The target is an NADH:ubiquinone oxidoreductase 30kDa subunit domain-containing protein.

Target sequence: MPSNLDTENQLVKSLTDQFKNKIKTEYVKHNRIKISTNQDNLKSLATSVKELGFEQVISHGGTDYPDNNVFRIEYHIICVSKKKLRSIMFSIMTEISKDTPEIETLIDIFPSAEFHEQETYENFGITFTGHPRMEKLLLPEDWDDIPPLRKDYILPGRG

Starting minibinder sequence: MTAEEYREYLKELKAYRYQVFEPIANEDFDLSDEELVALEKLYLSIDKVIRKFYKKWYEAARQ

A model of the two together, with the target as the first chain:
């Protein structure tokens, strides 16, 4: 029998019932969900995703889309507390203007995001408003020589 | 350890963290649920060490 997506679909349905047109389901597949929204709705979406059991940020990054003059910002969140959800990675994303690269911090929802947001600020110049330590970490001069397996997530400012 | 030694170690750890994330994000690896969870735990362990070593590097660089 083909694998079913009952759990993933139930998670998405609870969000689409709540958010209606304010969110867009980018994909739903085995163990992988991605939902996008406008930046003004990202914190509300993140709160609801946490209420579903996804509390641990495992990755965060930005992507430069120069044709549209936007940064795409993603949070990849997992559930460590519920066996039924443990294999699912829930991704939420938004786009922001590169001209005003500011977005509200999610650290009150995901405390694990604090360091990741500092890394994104240092790498991309995106300010997370409300973050208590929005200062650059002291990067080595050759920070950007790490091989980029995901080149589209690395923005100008690399050496 | 000197600030430079911490910096070199951080570069290696970040490369490993990124390499661990690739199969988590990339469906082409066709991982079982157990393999996926194991990689996620590894990612979190590396991330925790990176955060501690950033703090040590920062302190060493300021001396």
């Amino acid at each position: 029998m083909p694998s079913n997506l009952d759990t993933e679909n139930q998670l998405v349905k609870s969000l689409t019932d709540q958010f209606k047109n304010k969110i867009k389901t980018e994909y739903v597949k085995h163990n992988r969900i991605k939902i996008s929204t406008n930046q003004d709705n990202l914190k509300s979406l993140a709160t609801s995703v946490k209420e579903l059991g996804f509390e641990q940020v495992i990755s965060h990054g930005g992507t430069d889309y120069p044709d549209n003059n936007v940064f795409r910002i993603e949070y990849h969140i997992i559930c460590v507390s519920k066996k039924k959800l443990r294999s699912i990675m829930f991704s939420i994303m938004t786009e922001i203007s590169k001209d005003t690269p500011e977005i509200e911090t999610l650290i009150d929802i995901f405390p694990s995001a604090e360091f990741h947001e500092q890394e994104t600020y240092e790498n991309f110049g995106i300010t997370f408003t409300g973050h208590p330590r929005m200062e650059k970490l002291l990067l080595p001069e050759d920070w950007d020589d790490i091989p980029p397996l995901r080149k589209d997530y690395i923005l100008p400012g690399r050496g | 350890m000197t600030a430079e030694e911490y910096r070199e170690y951080l570069k290696e750890l970040k490369a490993y963290r990124y390499q661990v994330f690739e199969p988590i994000a990339n469906e082409d690896f066709d991982l079982s649920d157990e393999e996926l969870v194991a990689l996620e735990k590894l990612y979190l362990s590396i991330d925790k060490v990176i955060r501690k070593f950033y703090k040590k590097w920062y302190e060493a660089a300021r001396q």

All structures and outcomes described here are computational predictions, and none has been checked by experiment.

Design 1 introduces E22I, D33Q, E40W and D47Y into the starting binder, which serves as the template. The modelled interface deteriorates sharply, and no reliable binding mode emerges. In the template's second helix, D33 hydrogen-bonds to target N31, E40 lies against target I58 and I78, and D47 hydrogen-bonds to target H116, while E22 in the first helix has no stable partner. Larger side chains may crowd these sites, but no single substitution can be blamed.

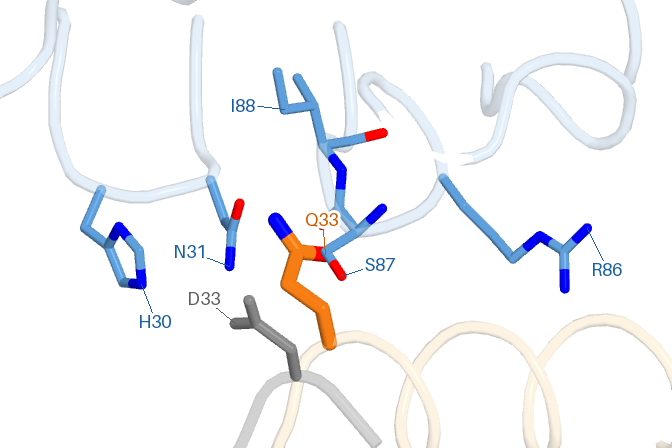
D33Q near target H30, N31, R86, S87 and I88, with the old side chain in gray, the new one in orange and target residues in blue. Each close-up shows one of several predicted models, with close polar atoms joined by dashes; the discussion ignores those that don't recur across predictions.

Design 2 combines Y18F, E27D, L36I and R62M, and is predicted to be neutral. In the binder's interhelical loop, the shorter D27 keeps the salt bridge that E27 makes with target K29. I36, like the leucine before it, only grazes target N31, R32 and S87, and positions 18 and 62 stay out of the interface. The template is retained.

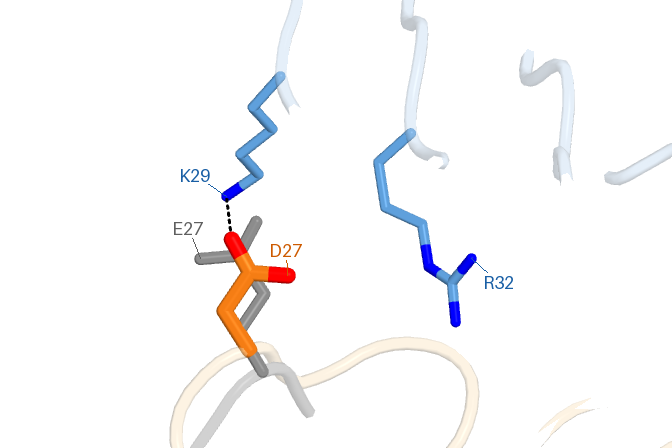
E27D beside target K29 and R32.

Design 3 carries F29N alone, and the modelled interface improves. This loop position has no lasting contact as phenylalanine and merely brushes target R32 as asparagine. The larger changes lie elsewhere: binder D28 takes over from E27 as the salt-bridge partner of target K29, E27 settles against target Y27, and binder Y43 gains a hydrogen bond to target S59. Asparagine, which suits turns, may help by letting the loop rearrange. This design becomes the template.

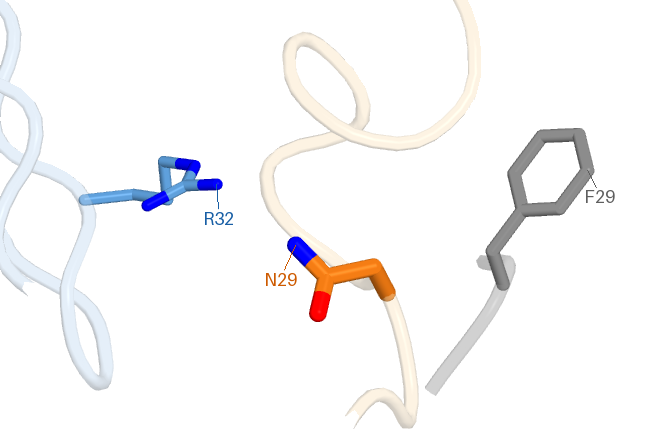
F29N beside target R32.

In design 4, L44Y is predicted to be strongly deleterious, leaving the binder without a dependable placement. L44, midway along the second helix, rests against Q56 and I58 on a target strand. The fit there is probably too close for a long, rigid phenol ring. Leucine is kept.

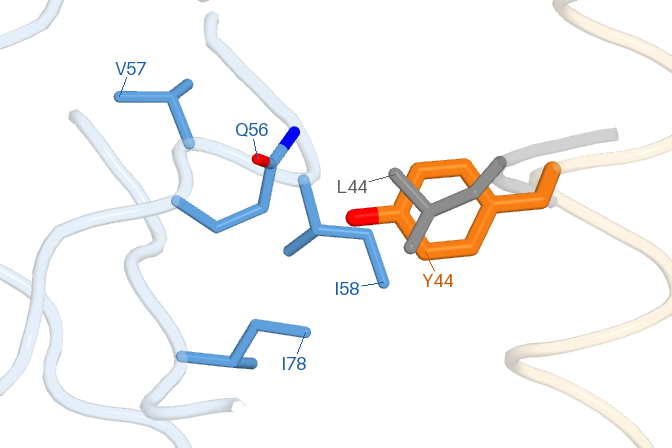
L44Y with target Q56, V57, I58 and I78.

Design 5 pairs E27V with L36K and leaves the modelled interface essentially unchanged. V27 preserves the loop's contacts with target Y27, K29 and R32 and adds a backbone hydrogen bond to target H30, so an acid seems dispensable here. K36 replaces leucine's contacts with target N31 and R32 with a positive charge next to that arginine. A gain and a loss may cancel, and neither substitution is adopted.

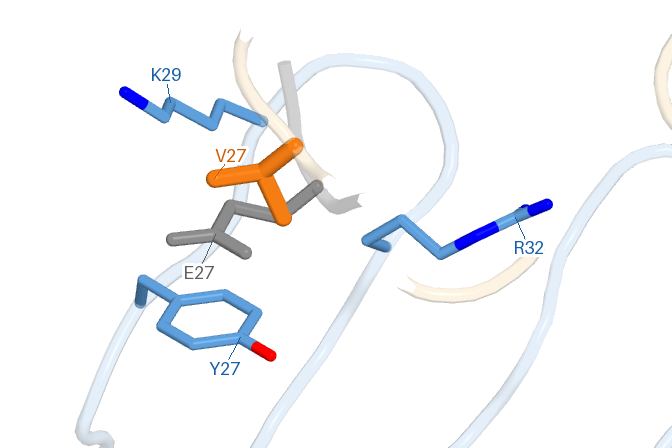
E27V with target Y27, K29 and R32.

For design 6, the substitution Y54A is predicted to be neutral. Y54, late in the second helix, touches target F115, E119, L137 and L138, of which alanine retains only F115. Binder D47 also loses its hydrogen bond to target H116. Compensation may come from binder K14, which pairs with target E119, and W57, which reaches target L138. The template stands.

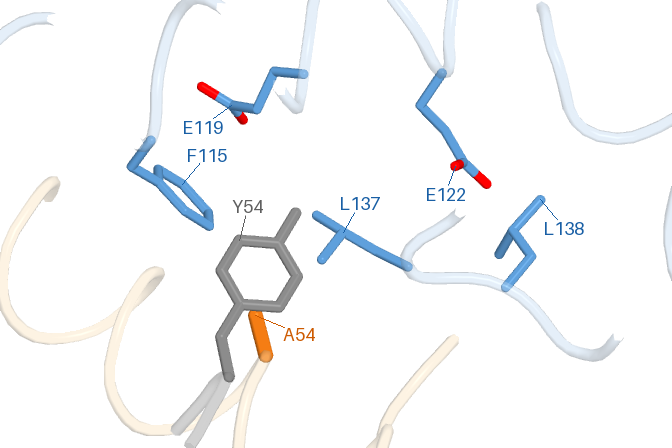
Y54A with target F115, E119, E122, L137 and L138.

Design 7 places valine at the same position, Y54V, and the modelled interface neither improves nor deteriorates appreciably. The binder repositions, V54 contacts only target F115, and the salt bridge from binder K14 to target E119 again appears. Both replacements suggest that the tyrosine ring is expendable despite its broad footprint. The template keeps Y54.

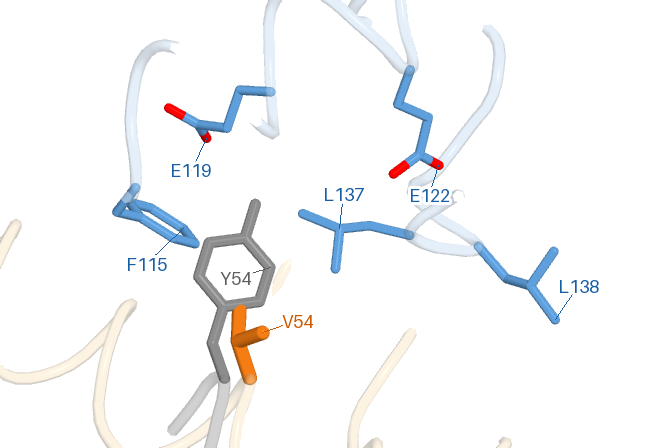
Y54V with target F115, E119, E122, L137 and L138.

Design 8 contains E40Q and A60S, a pair predicted to be neutral. Q40 lies against target I58 and I78 as glutamate does, and adds a hydrogen bond to the backbone of target R86. Position 60 contacts nothing consistently. Binder D33 gains a hydrogen bond to target H30 and V37 meets target S87, without net benefit. Shape may matter more than charge at position 40. Neither substitution is carried forward.

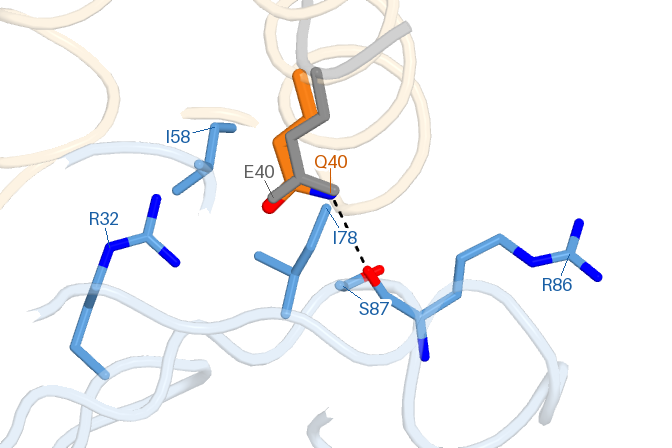
E40Q with target R32, I58, I78, R86 and S87.

With L36M and R62K, design 9 is predicted to be beneficial. M36, early in the second helix, keeps leucine's contacts with target N31 and R32 and extends to S87. The binder shifts, gaining a backbone hydrogen bond from N26 to target R32 and contacts from D33 to target H30 and V37 to target S87, while L44 leaves target I58. Because position 62 stays clear of the target, the flexible methionine is the likelier cause, though it is not tested alone. Both substitutions enter the template.

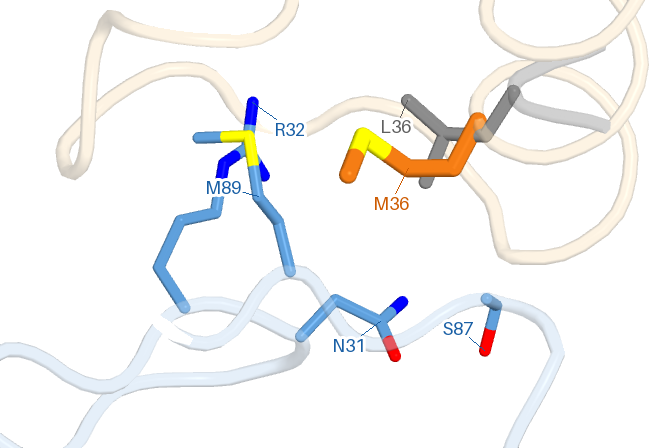
L36M with target N31, R32, S87 and M89.

Design 10 adds I24L and Y58R, and the modelled interface improves. At the end of the first helix, L24 repeats isoleucine's backbone hydrogen bond to target R32 and its contact with target M89. Near the end of the second, R58 forms a salt bridge with target E135, which tyrosine scarcely reaches. Target I58 regains binder L44 and loses E40. The new charge pair is a plausible source of the gain, although leucine may contribute. This design is the new template.

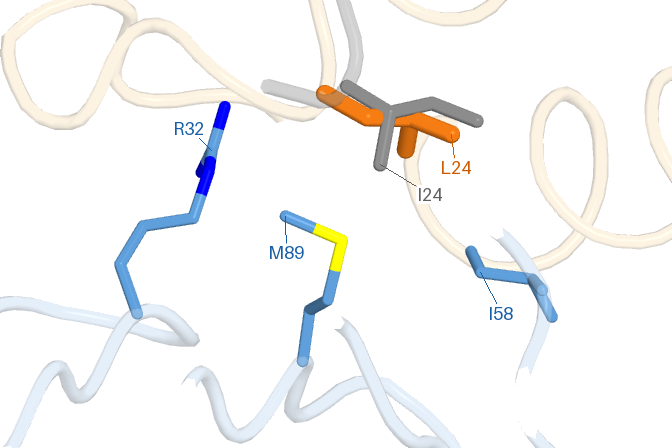
I24L with target R32, I58 and M89.

Design 11 makes the second-helix substitutions Y43F, D47H, Y54V and W57Y, which together are predicted to be beneficial. D47 sits unfavorably near the similarly charged target E119, whereas H47 lies against target F115 and H116. F43 gives up tyrosine's hydrogen bonds to target S59 and the I58 backbone, but stays against both residues and reaches H116. V54 preserves contact with target F115 and L137, and Y57 with L138, while binder R51 loses a hydrogen bond to the target S112 backbone. Relief of repulsion and better ring contacts may explain the gain, without any substitution being isolated. All pass into the template.

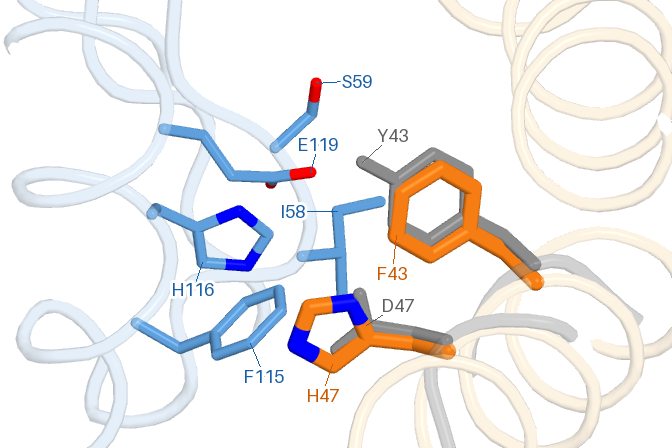
Y43F and D47H with target I58, S59, F115, H116 and E119.

Design 12 tests K14E, M36Q, I50V and R58D, and the modelled interface deteriorates markedly. The charge reversals abolish the salt bridges from binder K14 to target E119 and from R58 to target E135, along with the hydrogen bond from R58 to the target K136 backbone. The shorter V50 no longer reaches target F115. Q36 hydrogen-bonds to target R32 and the S87 backbone, but the binder moves and its P23, N26 and E27 disengage from R32. Facing target acids with more acid is probably costly, among these other losses. The template is retained.

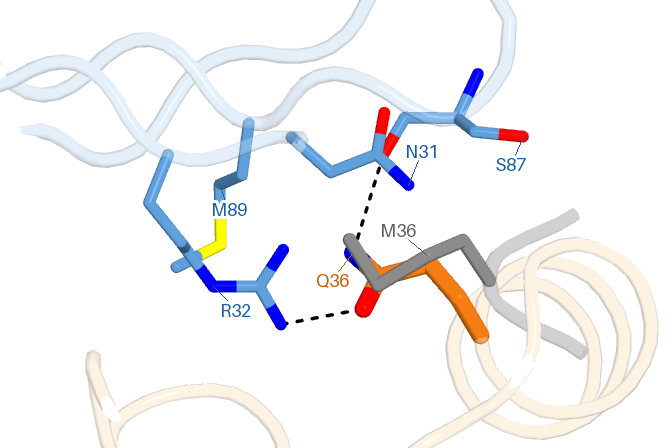
M36Q with target N31, R32, S87 and M89.

K14R and F21K, both in the first helix, make up design 13 and are predicted to be strongly deleterious. R14 keeps the salt bridge to target E119 and adds one to E122. F21 covers target S59, H76 and M89, whereas K21 touches only S59. Binder E27, D30 and D33 also lose interactions with target R32, H30 and S87, respectively. Exchanging an aromatic ring for a charge on this largely nonpolar patch is the more likely cause. Neither substitution is kept.

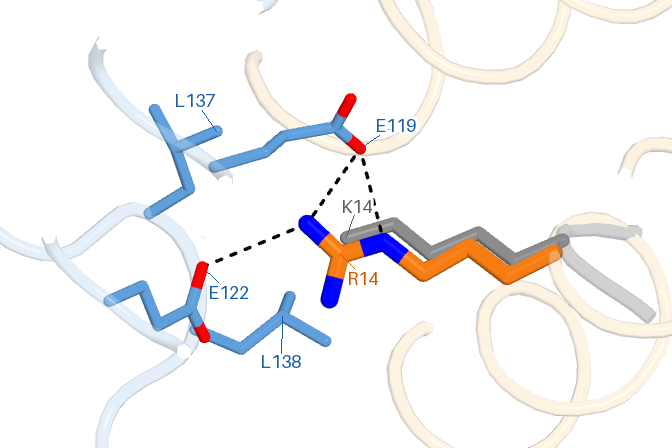
K14R with target E119, E122, L137 and L138.

In design 14, which carries E22N, L31R, V37K and H47N, the modelled interface deteriorates severely and no credible complex is obtained. In the template, E22 has no regular partner, L31 skims target H30, N31 and R32, V37 lies against target R86 and S87, and H47 meets target F115 and H116. The substitutions may bring positive charges too near the target arginines while removing a useful ring, but these effects cannot be separated. The template stands.

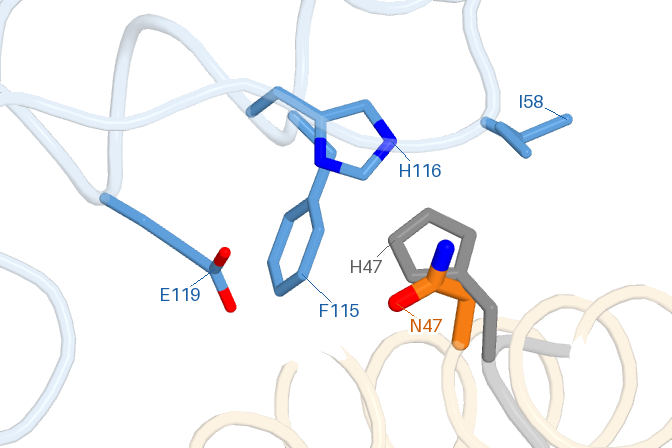
H47N with target I58, F115, H116 and E119.

Design 15 joins K14M to E27P, and the combination is predicted to be highly deleterious. M14 touches target L138 but cannot form lysine's salt bridge with target E119. P27 stays against target Y27 and R32 and loses K29, while binder D30 releases target H30 and L44 leaves target I58. Since aspartate and valine are tolerated at position 27 in earlier templates, proline's backbone constraint, the lost charge pair, or both may be responsible. The design is set aside.

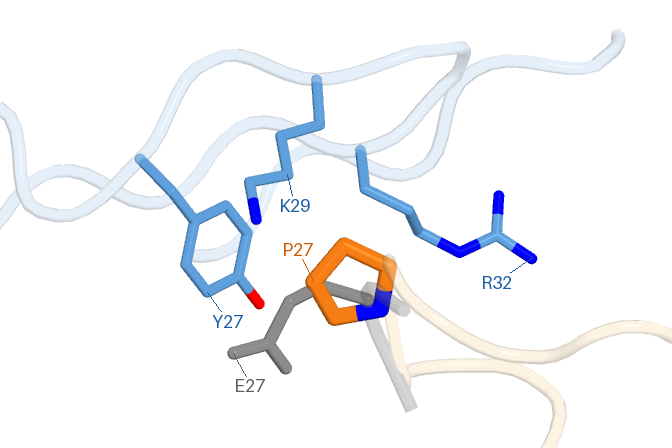
E27P with target Y27, K29 and R32.

Design 16 introduces K11I and E34D, with a neutral predicted effect. These positions, in the first and second helices respectively, have no persistent target partner before or after substitution. Binder E27 loses contact with target R32 at no evident cost. The template is unchanged.

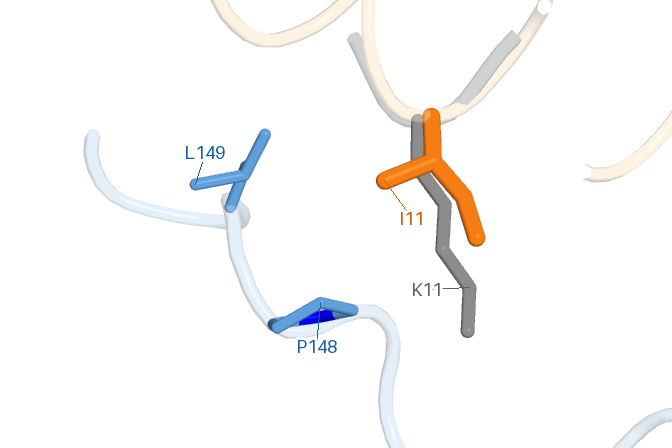
K11I with target P148 and L149.

Design 17 combines F21R, N26D, L31E and R58M. The modelled interface deteriorates greatly, and the binder's position becomes uncertain. The substitutions remove the F21 ring from target S59, H76 and M89 and the R58 charge that pairs with target E135. They also put acids at N26, whose backbone bonds to target R32, and at the peripheral L31. The result is consistent with a need for a nonpolar residue at position 21, although the other changes could contribute. None is adopted.

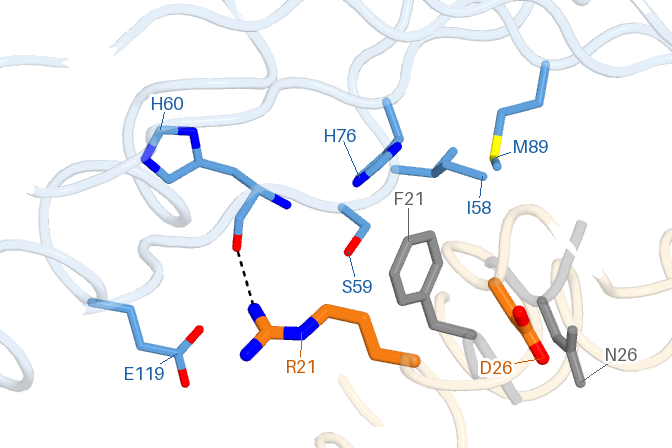
F21R and N26D with target I58, S59, H60, H76, M89 and E119.

The best design overall is design 11, which carries I24L, F29N, L36M, Y43F, D47H, Y54V, W57Y, Y58R and R62K. Its interface is confidently predicted and much improved over that of the starting binder.

Final sequence: MTAEEYREYLKELKAYRYQVFEPLANEDNDLSDEEMVALEKLFLSIHKVIRKFVKKYREAAKQ

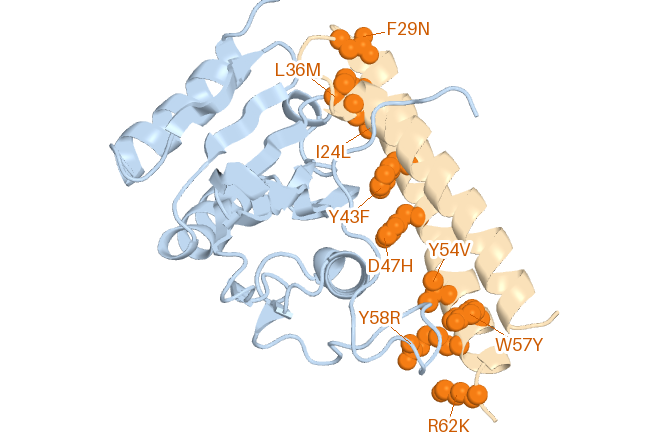
The final complex, with the target in pale blue, the binder in pale orange and side chains that differ from the start as orange spheres.

The predictions favor a binder with a closely fitted, mostly nonpolar center. Binder F21 and L24 cover target M89, F43 and L44 meet target I58, and H47, I50, R51 and V54 surround target F115. Position 44 prefers leucine to tyrosine, position 40 accepts glutamate or glutamine, and position 54 tolerates a small side chain. At one edge, positive residues at binder positions 14, 17 and 58 complement target E119 and E135. At the other, binder P23, L24, N26 and N29 engage target R32 through backbone hydrogen bonds, D28 pairs with target K29, D30 and D33 hydrogen-bond to target H30, and methionine fits at position 36. Asparagine is favored over phenylalanine at position 29.

Beyond L44Y, the features to avoid are inferred from combined substitutions and are less certain: a positive charge at position 21, loss of the positive charge at 14 or 58, proline at 27, large aromatics at 40 and 47, and basic residues at 31 and 37, near the target's arginines.